User: The target is N(4)-acetylcytidine amidohydrolase from Gammaproteobacteria: MTFFARFEDDILAGKKTITIRDEAESHYVPGSIVTVSTLEQGRVFCQLKILSVTPVHLSQLNEFHAEQENMSLPQLKSVIQEIYPGLEQLFVIDYQIYSSNV

The starting design is an 86-residue minibinder: NNDADDEGDSLLELYIALRYQVKLVKKQLKKVRDRSIRRSLRRIIRAYRFVVKNKGGMSERRLKREIRRIIRAIVSALRRVAELNQ

Backbone model:
């Protein structure tokens, strides 16, 4: 599982507890442990425990989802529609820190 | 580090990262005077514009690969900018 490197601190602090993914990345199993790395260089920085994988429609995204992505809700919906034209269903993956010493 | 990394990456996360980093590249292009670095920054912006214009015609796998290549180029170019400012 990969994240934009600027999220590393928020993930390690427990401030970023969800990620929004498409169906291709909806295969995670609740209770499983995943290794997390940066998108930019592939540097491993933690392990997360997957808590849930919940389908969500674009219309159900709210201010909490937007805050978790460090953007406004209009900005979040805009970027999703830009890269996934016509897609209305995404997946919210909830997680917690499993190990920060990898 | 190759096709296996493609399976672990989110297209959404990659695209968000690309948009953010291209803003940094544009900001640096206004400031940096080194001709070699300026050429690299312009090439990055051109590659970004190509992706944005043509993403509807790319497979998801090709799109991820192109975005990763641009992000790597940005990281390298911004490191060179930071070295000039030391």
């Amino acid at each position: 599982m990969t994240f934009f490197a600027r999220f590393e601190d928020d993930i390690l602090a427990g401030k970023k507890t969800i990620t929004i993914r498409d169906e291709a990345e909806s295969h995670y199993v609740p209770g499983s442990i995943v290794t997390v790395s940066t998108l930019e260089q592939g540097r491993v920085f933690c392990q997360l425990k997957i808590l849930s994988v919940t389908p969500v429609h674009l219309s159900q995204l709210n201010e909490f989802h937007a805050e978790q992505e460090n953007m406004s809700l209009p900005q979040l919906k805009s970027v999703i529609q830009e890269i996934y034209p016509g897609l209305e269903q995404l997946f919210v993956i909830d997680y917690q820190i499993y190990s920060s010493n990898v | 580090n190759n096709d296996a990394d493609d399976e672990g990456d989110s297209l959404l996360e990659l695209y968000i990262a690309l948009r953010y980093q291209v803003k940094l590249v544009k900001k640096q292009l206004k400031k940096v005077r080194d001709r070699s670095i300026r050429r690299s920054l312009r090439r990055i912006i051109r590659a970004y514009r190509f992706v944005v214009k043509n993403k509807g015609g790319m497979s998801e796998r090709r799109l991820k690969r192109e975005i990763r290549r641009i992000i790597r180029a940005i990281v390298s170019a911004l490191r060179r900018v930071a070295e000039l400012n030391q």

Where does it sit?

Expert: Its first helix lies between target F4, L39 and E40 on one side and target V79, I80, E82, I83 and Y84 on the other. The preceding loop meets the target strand at T2, and helices 2 and 3 add contacts. All structures and outcomes here are computed predictions, unverified by measurement.

User: Binder I71, in helix 3, rests against target E40. How would a variant carrying I71->V fare?

Expert: It is predicted to bind worse than the start, which stays the running best. Valine touches target L39 instead, suggesting that the shorter side chain cannot reach E40.

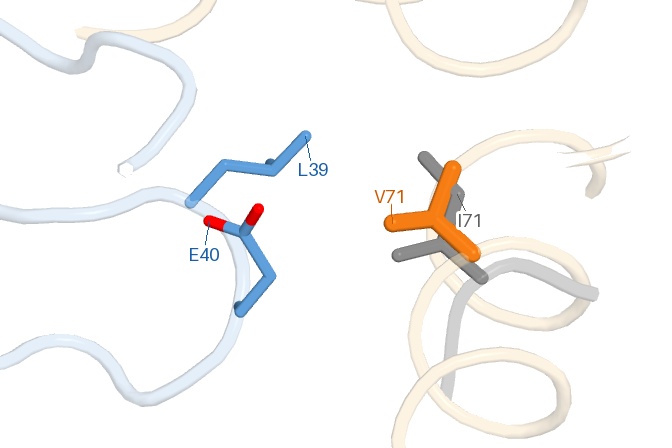
I71->V beside target L39 and E40, with the old side chain gray, the new one orange and target residues blue. Here and below, any dashes link polar atoms that lie close in one sampled model; only those that persist from model to model count as bonds in the text.

User: Loop residue G8 hydrogen-bonds through its backbone to target T2. G8->F: keep or toss?

Expert: Toss; predicted binding worsens. No reliable pose emerges, but the loop may need glycine's flexibility or small size to pair with the target strand.

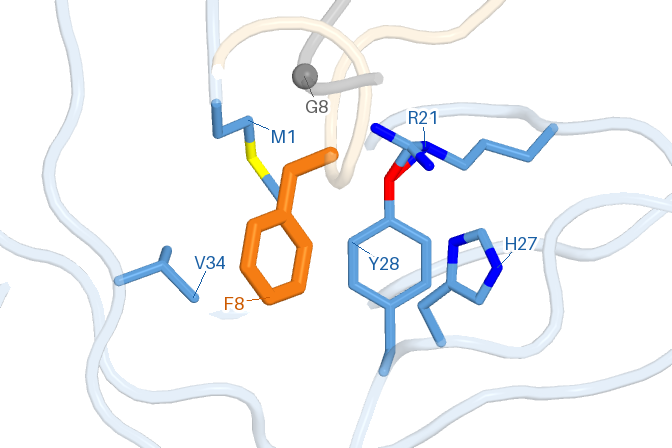
G8->F with target M1, R21, H27, Y28 and V34.

User: A17, in helix 1, sits against target F4. Could A17->L cost the binder some grip?

Expert: Yes, the predicted grip loosens sharply. The variant's placement is uncertain; leucine is probably too large for the space alanine fills.

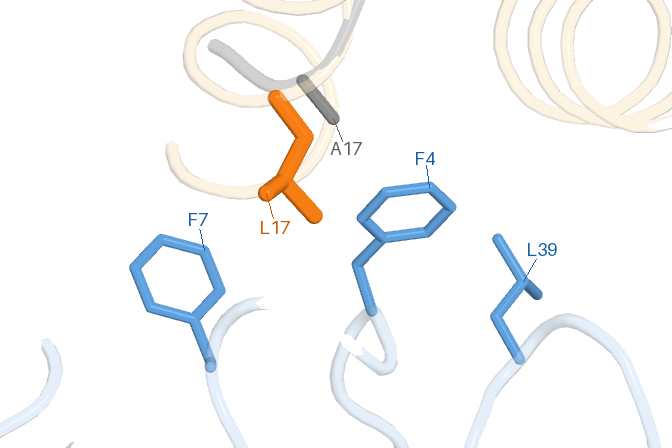
A17->L with target F4, F7 and L39.

User: L63, in helix 3, only grazes target I83. How would L63->D compare with the running best?

Expert: Far worse, by prediction, with no dependable pose. So faint a contact hardly explains that; a charge replacing leucine might disrupt the binder's own packing.

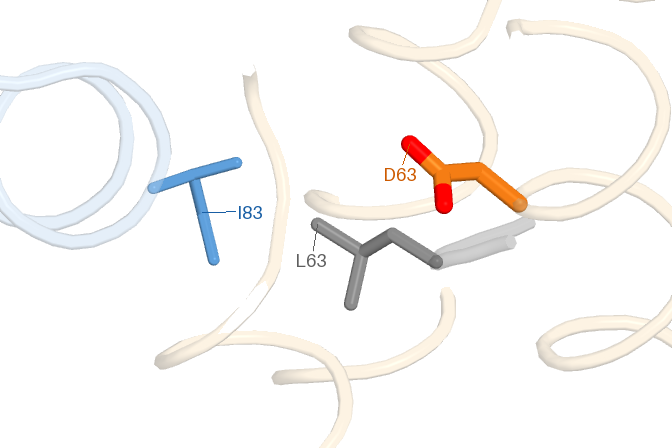
L63->D with target I83.

User: Loop residue D9 touches and hydrogen-bonds to target T2. Is the mutation D9->E one to keep?

Expert: No, modelled binding is far worse, and the new contacts are uncertain. The charge is unchanged, so the extra length is the likely problem.

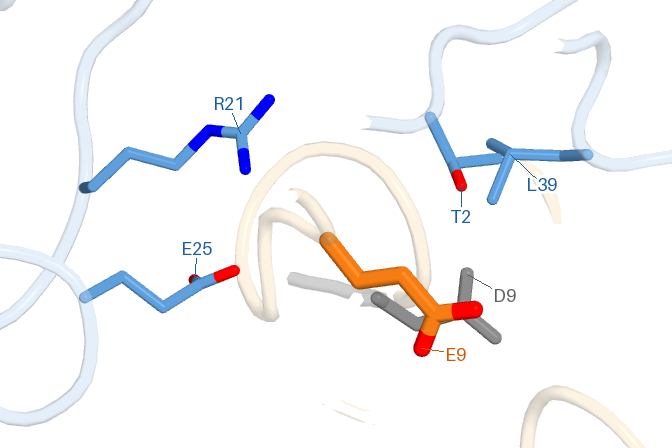
D9->E with target T2, R21, E25 and L39.

User: Back at binder I71, which leans on target E40, could I71->L weaken the hold?

Expert: Yes, the hold is expected to weaken. Leucine only brushes target F4, and binder Q21 loses its hydrogen bond to target E40. Both valine and leucine give up the packing against E40, so isoleucine's particular shape seems to matter.

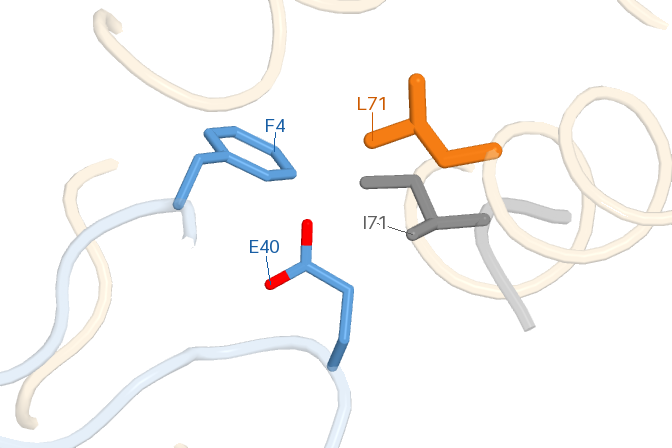
I71->L with target F4 and E40.

User: Y15, in helix 1, lies across target V79, E82 and I83 and hydrogen-bonds to E82. How would Y15->V do?

Expert: It is predicted to do worse. Valine retains only target I83, and the binder shifts. Despite new contacts elsewhere, binder L11 leaves target I83 and Y84, and binder L12 leaves target I80. Tyrosine's ring and hydroxyl probably hold the helix in position.

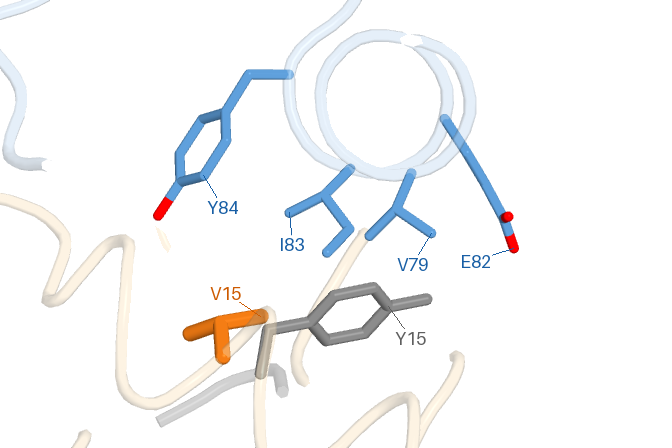
Y15->V with target V79, E82, I83 and Y84.

User: Y20, in helix 1, contacts target F4 and R6. Y20->W: keep or toss?

Expert: Keep; predicted binding improves greatly, making this the running best. Tryptophan has the same partners, while binder E13 gains packing against target F3 and F7 and a hydrogen bond to the backbone of target F4. The broader ring may cover the phenylalanine and arginine better and help seat the helix.

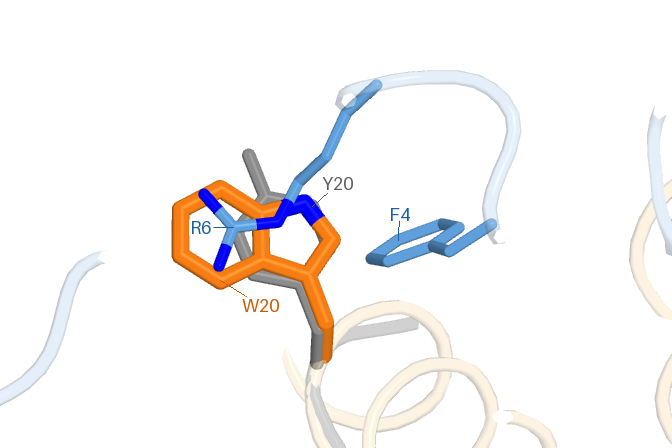
Y20->W with target F4 and R6.

User: With W20 in place, binder D9 still hydrogen-bonds to target T2. Could D9->R loosen the grip?

Expert: Yes, the computed grip is far looser. Arginine keeps that bond and touches target T2 and L39, but binder S10 and L11 form new bonds to target D22, while binder L12 loses target Y84. Given the glutamate result, longer side chains of either charge seem to disturb this loop.

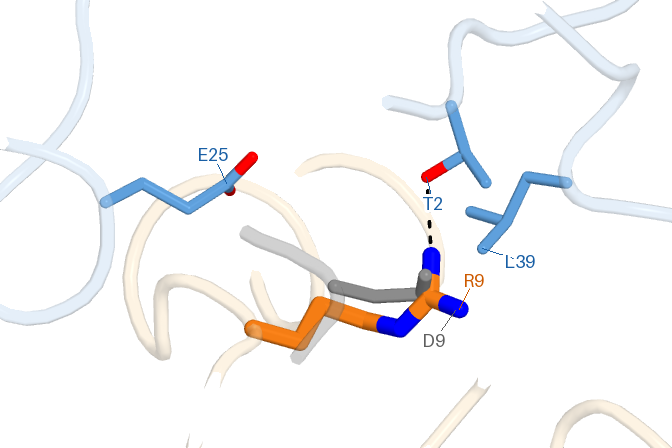
D9->R with target T2, E25 and L39.

User: L12, in helix 1, nestles among target I20, I80 and Y84, and its backbone hydrogen-bonds to Y84. How would the binder fare with L12->Y?

Expert: Far worse than the running best, in the prediction. No clear binding arrangement appears; this hydrophobic pocket probably cannot accommodate a larger ring with a polar tip.

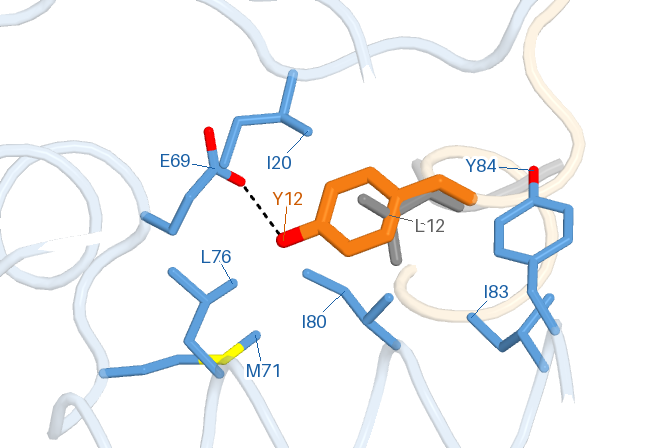
L12->Y with target residues including I20, I80 and Y84.

User: R19, in helix 1, lies against target V79 and forms a salt bridge with target E82. Keep or toss R19->F?

Expert: Toss; expected binding drops steeply, leaving no trustworthy pose. Phenylalanine cannot form the salt bridge, and its rigid ring may fit poorly, but this variant alone cannot separate those causes.

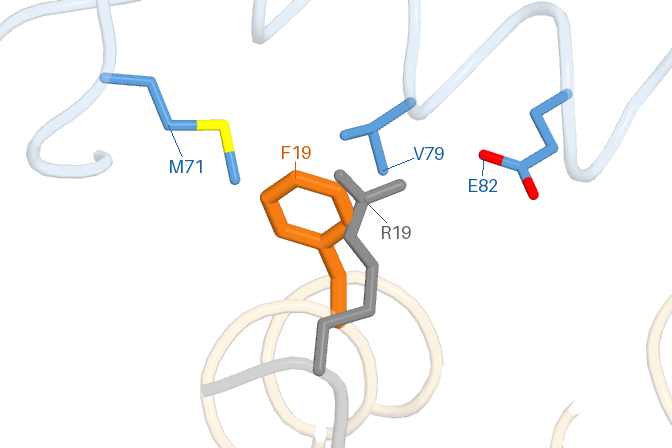
R19->F with target M71, V79 and E82.

User: Binder A17 still touches target F4. Could A17->I cost some grip?

Expert: Yes, a large loss is predicted. As with leucine, the binder cannot be placed reliably, which supports the idea that there is little room here.

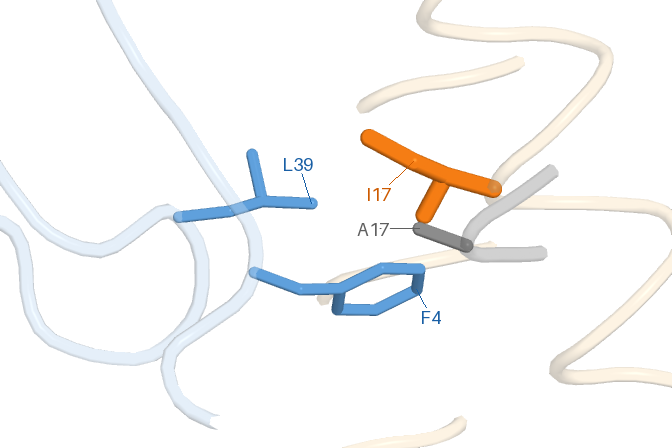
A17->I with target F4 and L39.

User: Q21, in helix 1, touches target F4 and hydrogen-bonds to target E40. How would Q21->R compare?

Expert: It is modelled as far worse. Arginine might seem a natural partner for glutamate, but no convincing pose forms, so there are no contacts to explain the loss.

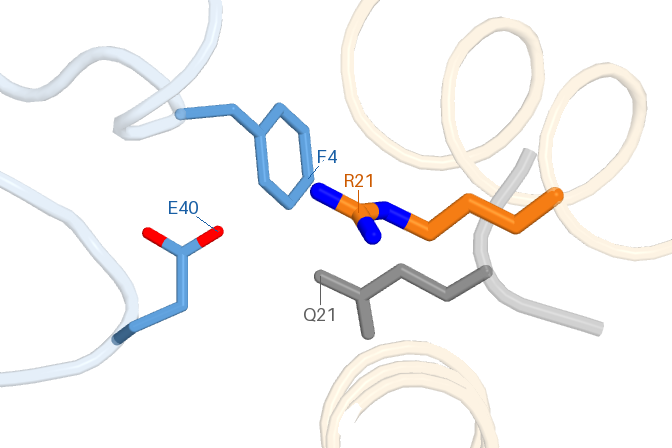
Q21->R with target F4 and E40.

User: For that same glutamine beside target F4 and E40, is Q21->Y a keep or a toss?

Expert: A keep; predicted binding improves, and Y21 joins W20 in the running best. Tyrosine preserves both interactions and adds packing against target E40, while binder I71 picks up target L39. It likely helps by offering a flat ring along with a hydrogen-bond donor.

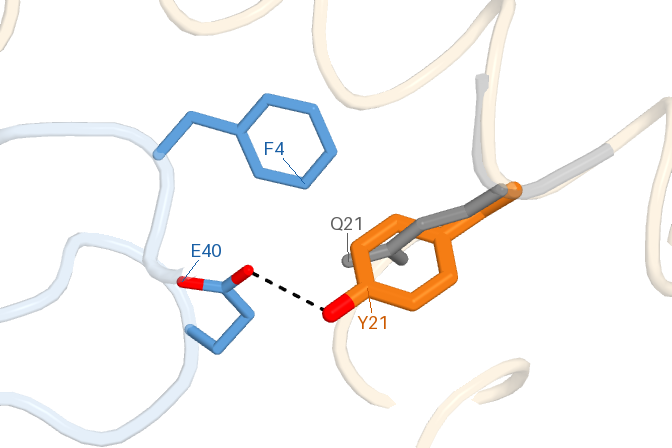
Q21->Y with target F4 and E40.

User: Binder R19 retains its contact with target V79 and its salt bridge to target E82. Could R19->L weaken the hold?

Expert: No, the predicted hold stays about the same, and the running best keeps arginine. Leucine still touches target V79, though the bridge goes and binder I71 loses target E40. The bridge thus looks dispensable, and phenylalanine's problem was more likely its shape.

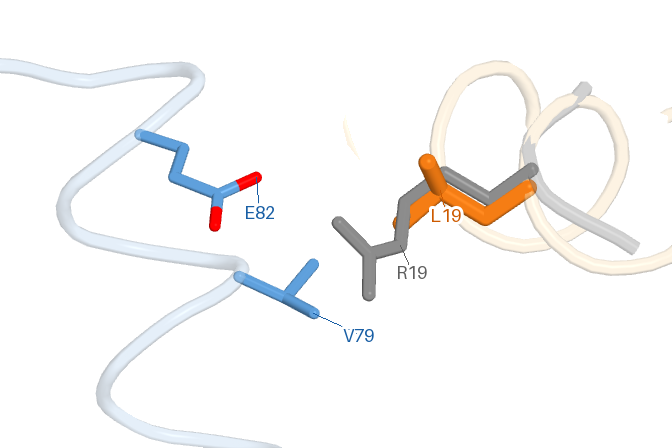
R19->L with target V79 and E82.

User: V22, in helix 1, has no consistent target contact. How would V22->I fare?

Expert: It is predicted to be on par with the running best, so valine stays. Isoleucine finds no lasting contact either, which probably explains why little changes.

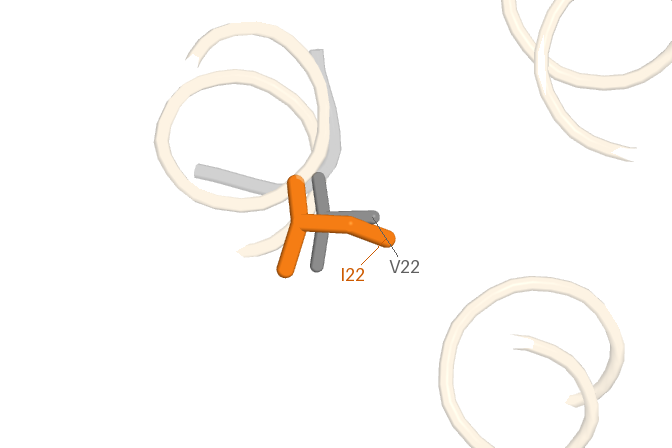
V22->I, with no target residue near enough to be drawn.

User: Which design comes out best overall?

Expert: The one carrying Y20->W + Q21->Y, predicted to bind far better than the start, with a confidently modelled interface: NNDADDEGDSLLELYIALRWYVKLVKKQLKKVRDRSIRRSLRRIIRAYRFVVKNKGGMSERRLKREIRRIIRAIVSALRRVAELNQ

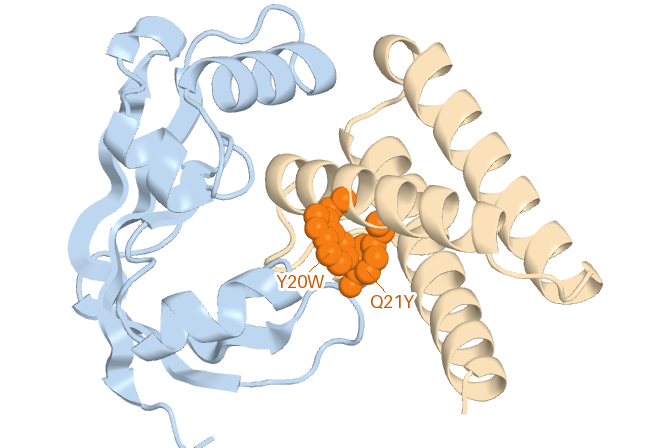
The whole final complex, with the target pale blue, the binder pale orange and the side chains from Y20->W + Q21->Y as orange spheres.

User: What does this target want from a binder?

Expert: The predictions favor aromatic side chains around target F4: tryptophan at binder position 20, also meeting target R6, and tyrosine at 21, hydrogen-bonding to target E40. Nearby, they favor a small alanine at binder position 17 and isoleucine at 71.

On the other side, they favor binder L12 in the pocket of target I20, I80 and Y84, and binder Y15 across target V79, E82 and I83. Binder position 19 accepts arginine or leucine against target V79, and the binder loop does best with G8 and D9 at target T2.

They argue against larger side chains at binder positions 8, 9, 12 and 17, valine at 15, phenylalanine at 19, arginine at 21, aspartate at 63, and even the close substitutes valine and leucine at 71.